Mutating a nanobody against a DUF3572 protein

The target is a DUF3572 domain-containing protein from an unclassified Loktanella, possibly a single domain of it.

Target sequence: MTPEYAEIIALQALAHVVADQDLSAAFMGPNGLSAGDMRAGATDPAFLAALLEFLCQRDDWVMAFCDAHGHAYEVPMQARYSLPGNEEVSWT

Starting nanobody, numbered sequentially rather than by an antibody scheme: EVQLVESGGGLVQAGESLRLSCAASGSTSVVLKMGWYRQPPGKQREGVAAIGLLNKTEYAESVKGRFAISKANAKNTVYLQMNSLRPEDTAVYYCKVRISYRDYWGQGTQVTVSS

Folding the sequences together gives this model.
């Protein structure tokens, strides 16, 4: 998919996670994130990639998101790897 | 304005342990990655360990099994537990923090391991 479409998918996923109390707590708690961080992350492809990867940790989370937005179940992971600048550079 | 405060360096004997800490403050943007580099005497700076979102960790081969990186979720603080220290671990250790698209460096803390 194009990077632009991948960003649309990622922003839908961000809104989905923010709207669900259990998902938002499960993402924000372990990463030490505030509500402000979630808003700031909307314009950061590395943050959006981490969000999509989080969503893909469980099949039931992926299915609920995809069913709500009319996407095939492989779409969130395809979007994760189609985001601009998604290549991780090792520090070691 | 981002500020990094490093602590925990010092002089120890081979086989002993030290714990480095680095606290990042002064930014409302997401901290994407935190880690440690070191510069041994007369050598170039090299990466030691890093931790990112979803607790993804990286280690240099020379420190795997001896060093452990961790973070305090709400404090933007990274720790490096250095066990089984060797004289070759002697270096100035620098904290590095990535916030948004910018990298920030600490001032460095000396670690000296005597035989």
């Amino acid at each position: 998919m194009t990077p632009e479409y991948a960003e649309i998918i990622a922003l839908q996923a961000l809104a989905h996670v923010v709207a669900d109390q259990d998902l938002s707590a499960a993402f924000m708690g372990p990463n030490g994130l505030s509500a402000g961080d979630m808003r700031a992350g909307a314009t950061d492809p590395a943050f959006l990639a981490a969000l999509l990867e989080f969503l893909c940790q469980r099949d039931d989370w992926v299915m609920a998101f995809c069913d709500a937005h009319g996407h095939a179940y492989e779409v969130p992971m395809q979007a994760r790897y189609s985001l601009p600048g998604n290549e991780e550079v090792s520090w070691t | 304005e981002v500020q990094l405060v490093e602590s925990g360096g010092g002089l120890v004997q081979a086989g002993e342990s030290l714990r480095l800490s680095c606290a990042a403050s002064g930014s409302t943007s997401v901290v994407l990655k935190m880690g440690w580099y070191r510069q041994p005497p007369g050598k170039q700076r090299e990466g030691v360990a890093a931790i990112g979102l979803l607790n993804k960790t990286e280690y240099a081969e020379s420190v795997k099994g001896r060093f452990a990186i961790s973070k305090a979720n709400a404090k933007n603080t990274v720790y490096l537990q250095m066990n089984s220290l060797r004289p070759e671990d002697t270096a100035v250790y620098y904290c590095k923090v990535r916030i948004s698209y910018r990298d920030y460096w600490g001032q460095g803390t000396q670690v000296t391991v005597s035989s």

All structures and binding outcomes here are computed predictions, and none comes from an assay.

1. Binder K56, in CDR2, forms a salt bridge with target E53, while S100, in CDR3, grazes target D44. What does K56->Y + S100->T do to this starting baseline? Result: The pair is strongly disfavored by the calculation, and no reliable binding pose emerges. Tyrosine cannot replace lysine's positive charge, a plausible cause, but this step cannot separate the two mutations. Neither is kept.

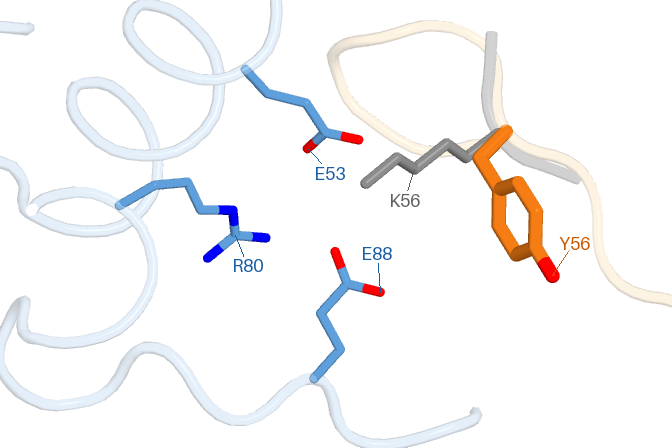
K56->Y laid onto the baseline pose near target E53, R80 and E88, with the old side chain gray, the new one orange and target residues blue. Here and below, any dashes link polar atoms that lie close in one sampled model; the text follows the consensus of the predictions, so the two can differ.

2. Binder D103, in CDR3, has no lasting contact with the target. How does D103->F fare? Result: Predicted affinity is essentially unchanged. F103 rests against target W91, and binder Y101 gains a contact with target G85. Pairing two aromatic rings is chemically reasonable, but it brings no clear benefit in this design, so the baseline keeps D103.

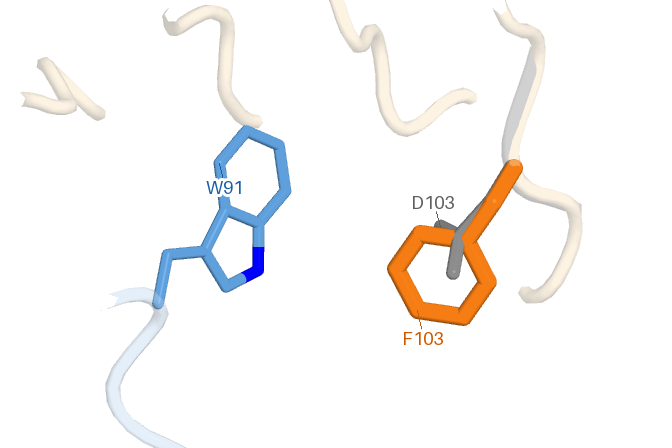
D103->F beside target W91, with the old binder laid onto the new pose.

3. What happens when K56->L alone replaces the binder lysine that pairs with target E53? Result: Predicted affinity is lower, and the model cannot place the binder with confidence. Leucine offers a hydrocarbon side chain but no charge to complement the glutamate, which suggests that the salt bridge matters. K56 stays.

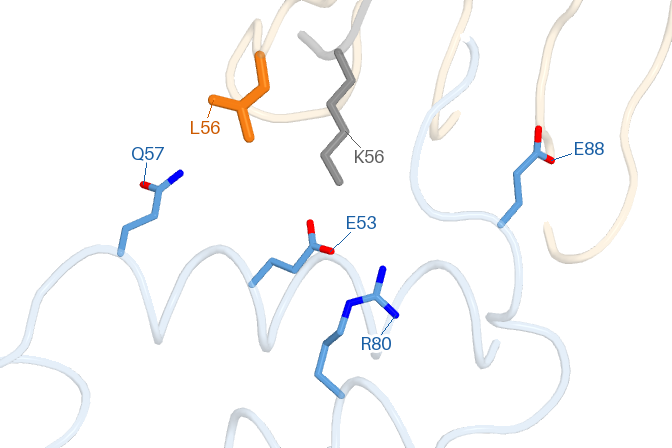
K56->L with target E53, Q57, R80 and E88.

4. Binder S100 only brushes target D44, and D103 makes no persistent contact. What is the effect of S100->R + D103->F? Result: The combination is predicted to stabilize the complex greatly and becomes the baseline. R100 hydrogen-bonds to the backbone of target T43, and F103 lies against target W91. Elsewhere, binder L54 gains contact with target A50, while binder N73 loses its hydrogen bond to the backbone of target P30. Since D103->F alone was neutral, arginine appears necessary for the gain, perhaps because it reaches farther than serine. Whether it needs F103 is not settled by this step.

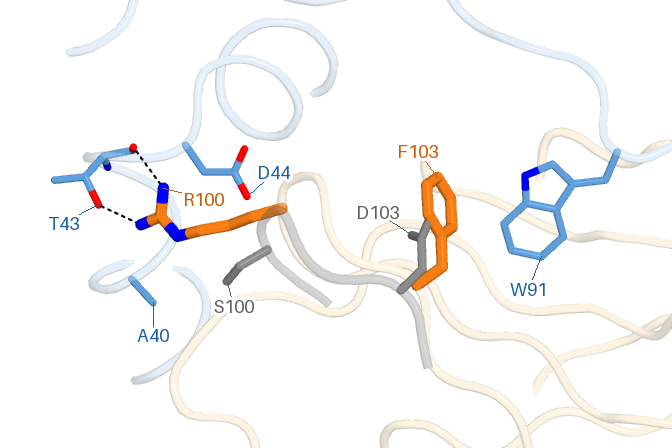
S100->R + D103->F with target A40, T43, D44 and W91.

5. Binder V30, in CDR1, sits against target D37 and F47, and V97, in CDR3, lightly touches target W91. How does V30->E + V97->L compare with the baseline? Result: Predicted affinity is far lower, with no dependable pose. Glutamate would put a negative charge beside an aspartate and a hydrophobic ring, an unpromising setting. The larger leucine could also disturb the base of CDR3, so the cause remains uncertain. Both valines are retained.

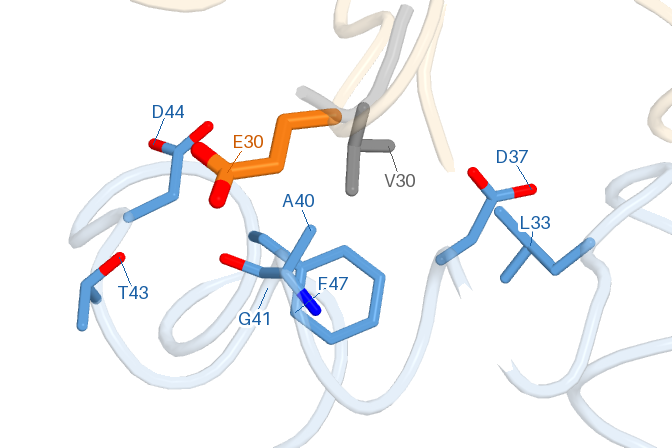
V30->E laid onto the baseline pose near target L33, D37, A40 and F47.

6. The side chain of binder K33, in CDR1, lies against target W91. What follows from K33->V? Result: The calculation strongly disfavors it and finds no convincing pose. Lysine's long, flexible chain can run along a tryptophan ring, and in the starting design it also hydrogen-bonds to the backbone of target V89. Short, branched valine probably fills neither role. The mutation is dropped.

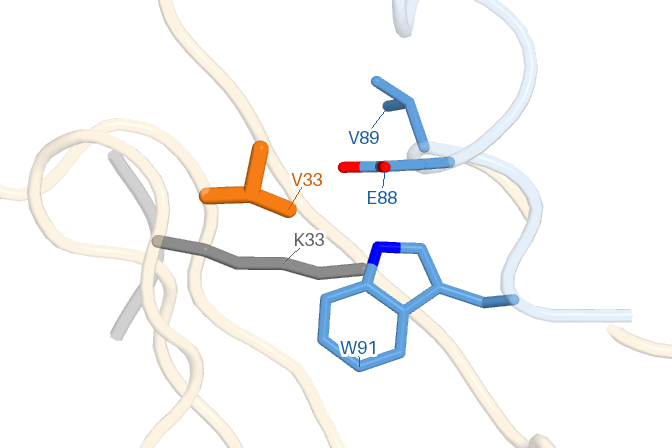
K33->V with target E88, V89 and W91.

7. In the baseline, binder F103 contacts target W91. What does F103->I do? Result: It is predicted to destabilize the complex substantially. I103 only skims W91, and binder L54 loses contact with target A50. A new salt bridge from binder K56 to target E88 does not compensate. Isoleucine is hydrophobic, but it likely lacks the reach and flat face that suit the tryptophan. F103 remains.

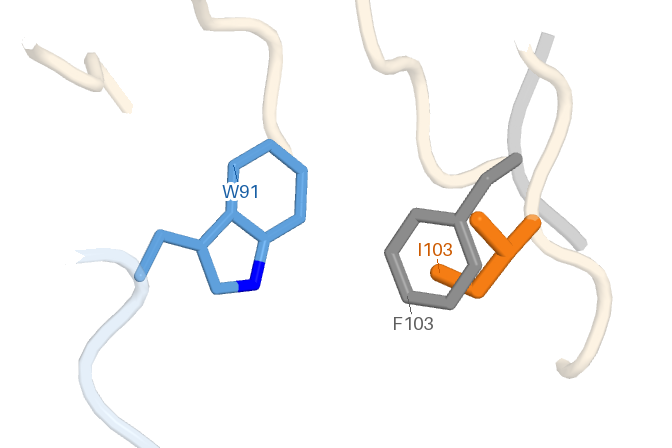
F103->I beside target W91.

8. How does F103->L, with a differently branched side chain, fare in place of the binder ring that meets target W91? Result: Predicted affinity is much lower, and the baseline stands. L103 makes only marginal contact with W91. Binder L32 loses target A46, and R100 loses its bond to the target T43 backbone, although Y101 picks up a bond to that backbone and V30 meets target L33. Moving the branch point apparently does not make up for the missing ring.

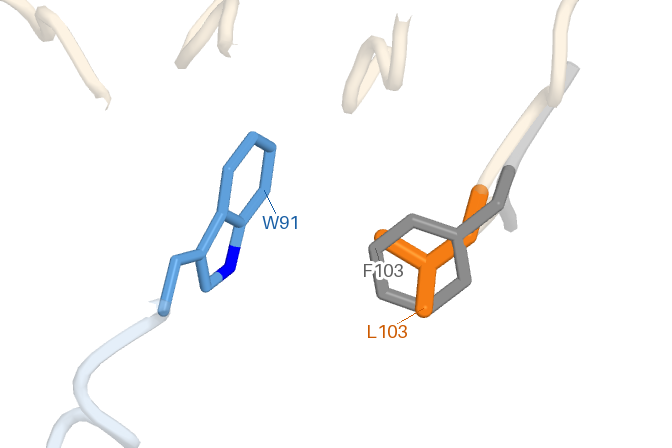
F103->L beside target W91.

9. Binder Y101, in CDR3, touches target N86, and F103 touches target W91. What is the outcome of Y101->F + F103->L? Result: The pair is heavily disfavored by the calculation and is discarded. F101 settles against target P45, while L103 scarcely reaches W91. Binder L32, E58 and R100 lose contacts with target A46, T92 and the T43 backbone, respectively. F103->L is already very costly alone, so this says little about position 101 except that phenylalanine there offers no rescue.

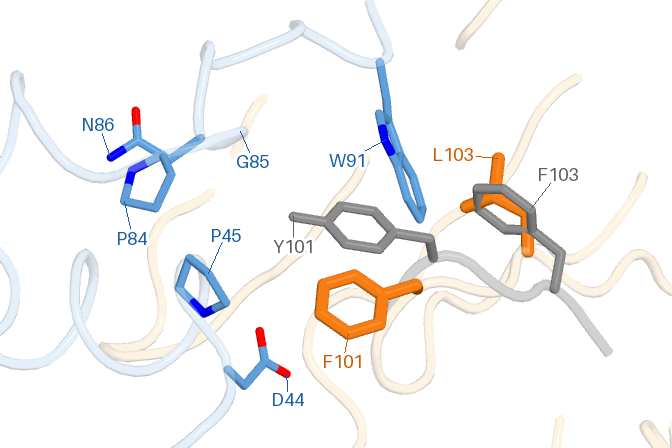
Y101->F + F103->L with target P45, G85, N86 and W91.

10. What if F103->S puts a small polar residue where the binder's phenylalanine meets target W91? Result: The change is predicted to destabilize the complex severely. S103 has no sustained contact with the target, presumably because it is too short to reach the tryptophan. It is not carried forward.

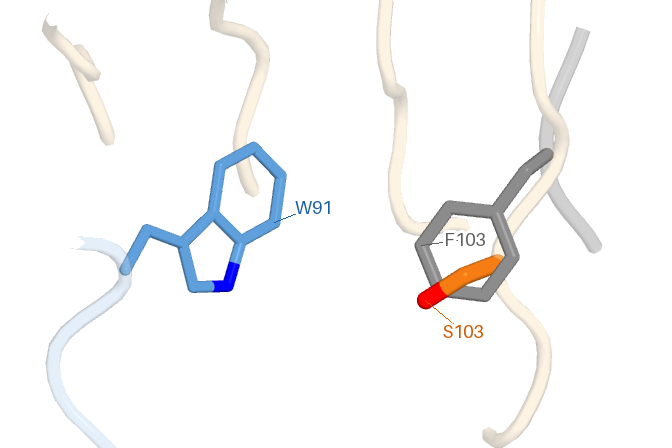
F103->S beside target W91.

11. How does F103->V affect the same binder contact with target W91? Result: Predicted affinity drops sharply, and the binder has no trustworthy pose. With isoleucine, leucine and serine also costly, the likely requirement at position 103 is a large aromatic surface rather than hydrophobicity alone. The baseline keeps F103, which evidently matters here despite being neutral in step 2.

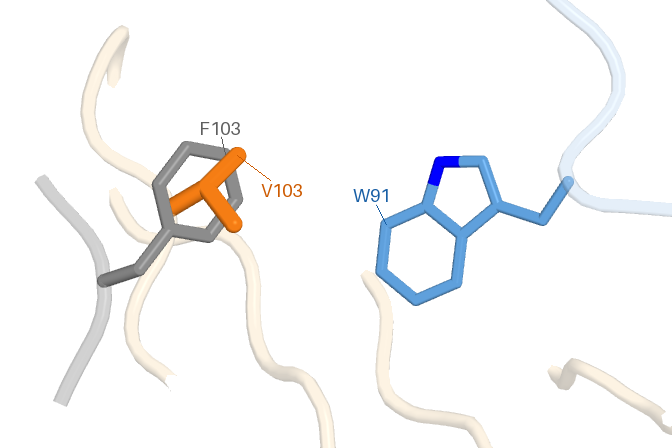
F103->V beside target W91.

12. Binder S29, in CDR1, makes only glancing contact with target A40. What does S29->G do? Result: The mutation is favored by the calculation and joins the baseline. G29 lightly touches target D37 and A40, too little to explain the gain. Glycine allows backbone angles that other residues resist, so it may help CDR1 settle against this target helix.

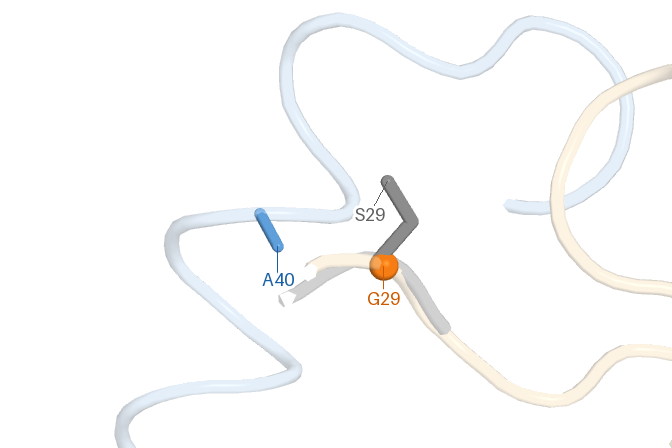
S29->G near target A40.

13. Binder A50, in CDR2, nestles against target W91. What is predicted for A50->D? Result: Affinity is predicted to be far lower, and the model finds no credible pose. Aspartate would press a larger, charged group against the tryptophan, where shedding its surrounding water is probably costly. A50 is retained.

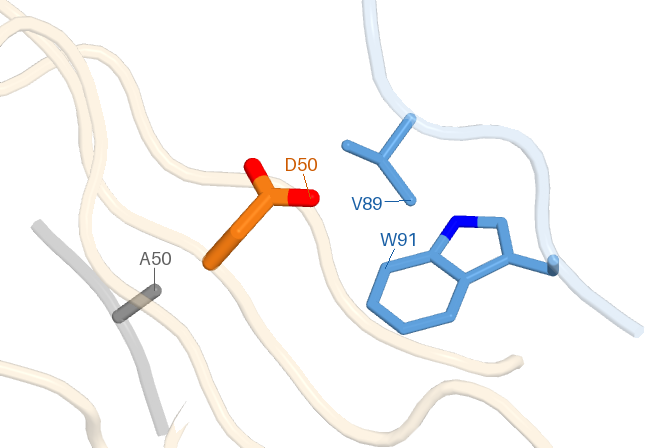
A50->D with target V89 and W91.

14. Binder R100 now hydrogen-bonds to both the backbone and the side chain of target T43. What happens with R100->S, which restores the starting residue? Result: The reversal is predicted to destabilize the complex greatly. S100 merely grazes target D44, and a new contact between binder Y101 and target P45 does not offset the loss. This isolates arginine's contribution, which plausibly comes from its reach, its hydrogen-bond donors and its positive charge near D44. R100 stays.

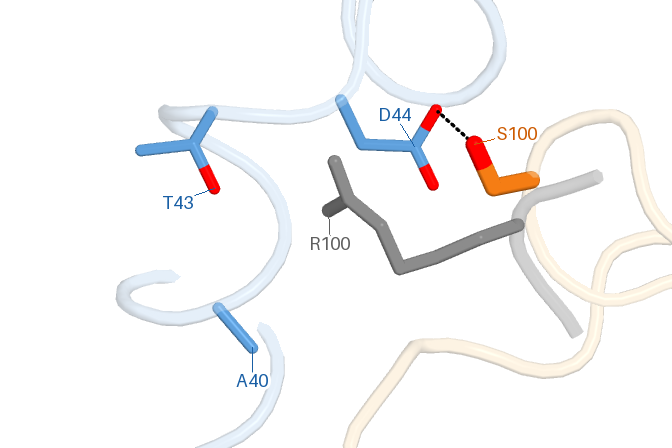
R100->S with target A40, T43 and D44.

15. Binder G52, in CDR2, has no consistent contact with the target. How does G52->A fare? Result: Predicted affinity is higher, and this variant becomes the baseline. A52 makes no lasting target contact either. However, binder E58 gains hydrogen bonds to the backbone and side chain of target T92, and framework K75 bonds to the backbone of target G32, while binder L53 loses target F47. The effect seems indirect: alanine may restrict CDR2 to a shape that suits the interface.

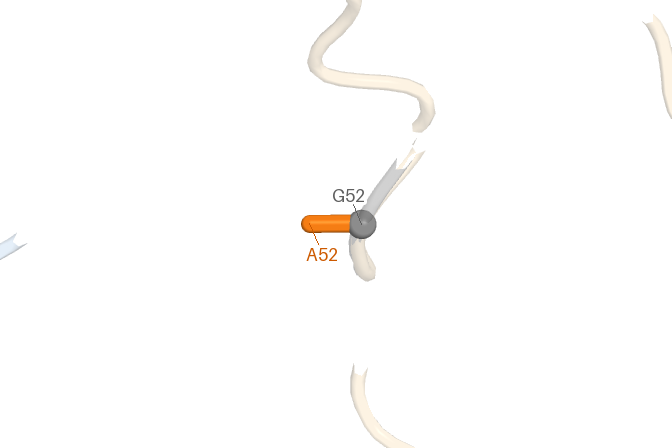
G52->A, with no target residue close enough to be drawn.

16. Binder K56 now forms salt bridges with target E53 and E88, but also lies near the positive charge of target R80. What does K56->F do? Result: The calculation disfavors it by a wide margin. F56 leans against E53 but cannot form salt bridges. Binder V30 also loses target A40, and binder K75 and R100 lose hydrogen bonds to target G32 and the T43 side chain. As with the other uncharged replacements, the attraction given up probably outweighs any repulsion relieved. K56 is kept.

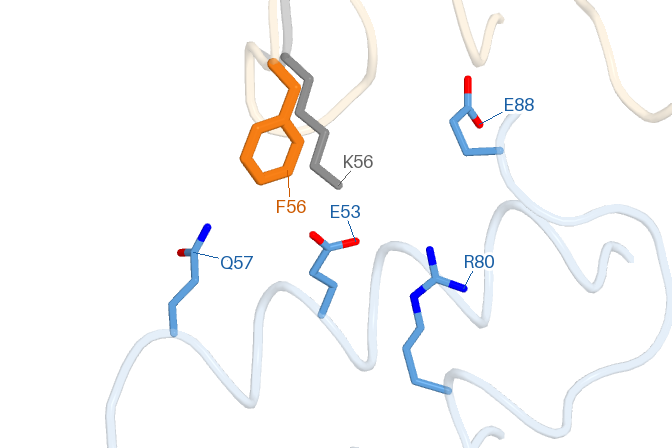
K56->F with target E53, Q57, R80 and E88.

17. Binder V30 fits against target D37, A40 and F47. What is the effect of V30->P? Result: Predicted affinity is lower, so the baseline is unchanged. P30 preserves those contacts and adds target G41, and new hydrogen bonds form, including one from binder K71 to the target N31 backbone. But binder L32 loses target A46, and binder K75 loses both its bond to target G32 and its salt bridge with target D37. Proline's rigid backbone may shift CDR1 at the expense of surrounding interactions.

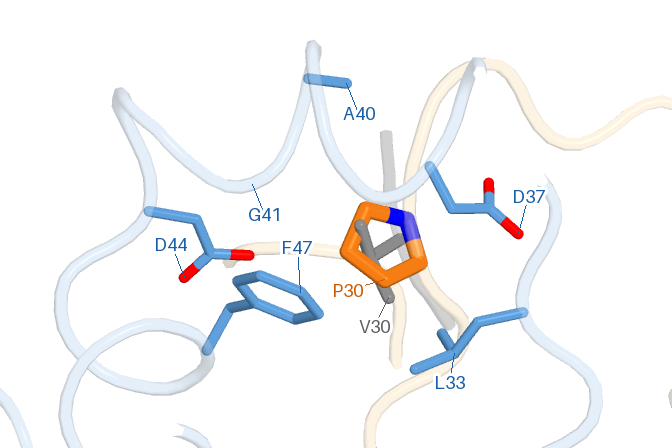
V30->P with target L33, D37, A40, G41 and F47.

18. Binder Y101 makes only faint contact with target P45, P84 and G85. What follows from Y101->G? Result: Predicted affinity stays about level, and the baseline keeps Y101. G101 has no regular target contact, suggesting that the tyrosine ring contributes little. Binder R100 also loses its hydrogen bond to the target T43 backbone, so that bond alone is unlikely to explain arginine's value.

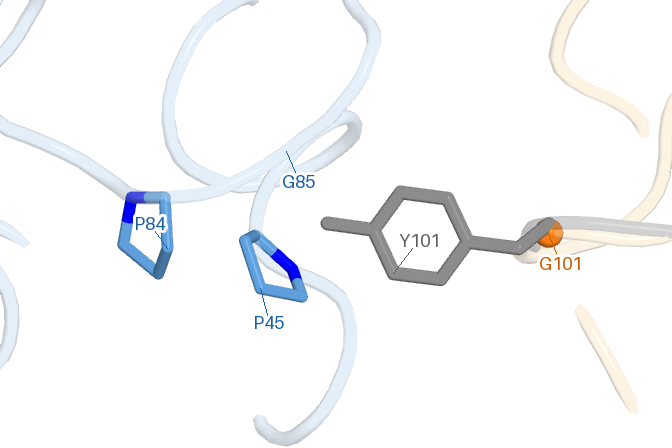
Y101->G with target P45, P84 and G85.

The best design overall carries S29->G + G52->A + S100->R + D103->F. Its predicted affinity is far higher than that of the starting nanobody, and its interface is modelled with confidence.

Final sequence: EVQLVESGGGLVQAGESLRLSCAASGSTGVVLKMGWYRQPPGKQREGVAAIALLNKTEYAESVKGRFAISKANAKNTVYLQMNSLRPEDTAVYYCKVRIRYRFYWGQGTQVTVSS

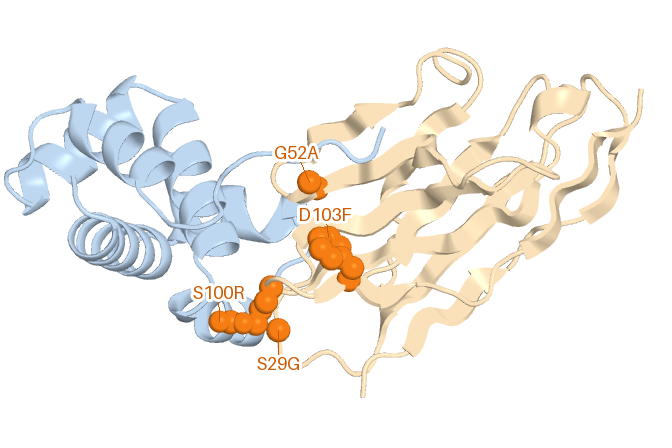
The whole final complex, with the target pale blue, the binder pale orange and side chains that differ from the start shown as orange spheres.

The predictions favor a binder that surrounds target W91, in the loop at the end of the chain. Binder K33, Y37, A50, E58, K96, R98 and F103 all contact it. Among the residues tried, this site prefers an aromatic ring at position 103, a long lysine at 33 and a small, uncharged alanine at 50. Binder E58 adds hydrogen bonds along target S90, W91 and T92, though its importance is untested.

Positive charge is favored at two other binder positions: lysine at 56, between target E53 and E88, and arginine at 100, beside target T43 and D44. Against the target's helices, binder V30, L32, L53 and L54 supply hydrophobic contacts, with valine preferred to proline at 30. Glycine at 29 and alanine at 52 are also favored, probably for their effects on loop shape, while position 101 tolerates losing its side chain.

The calculations argue against removing the charge at binder position 56, shortening 33 or 100, placing aspartate at 50, or exchanging the ring at 103 for an aliphatic or small polar group. Glutamate at 30 is also suspect, although it is tested only alongside another mutation.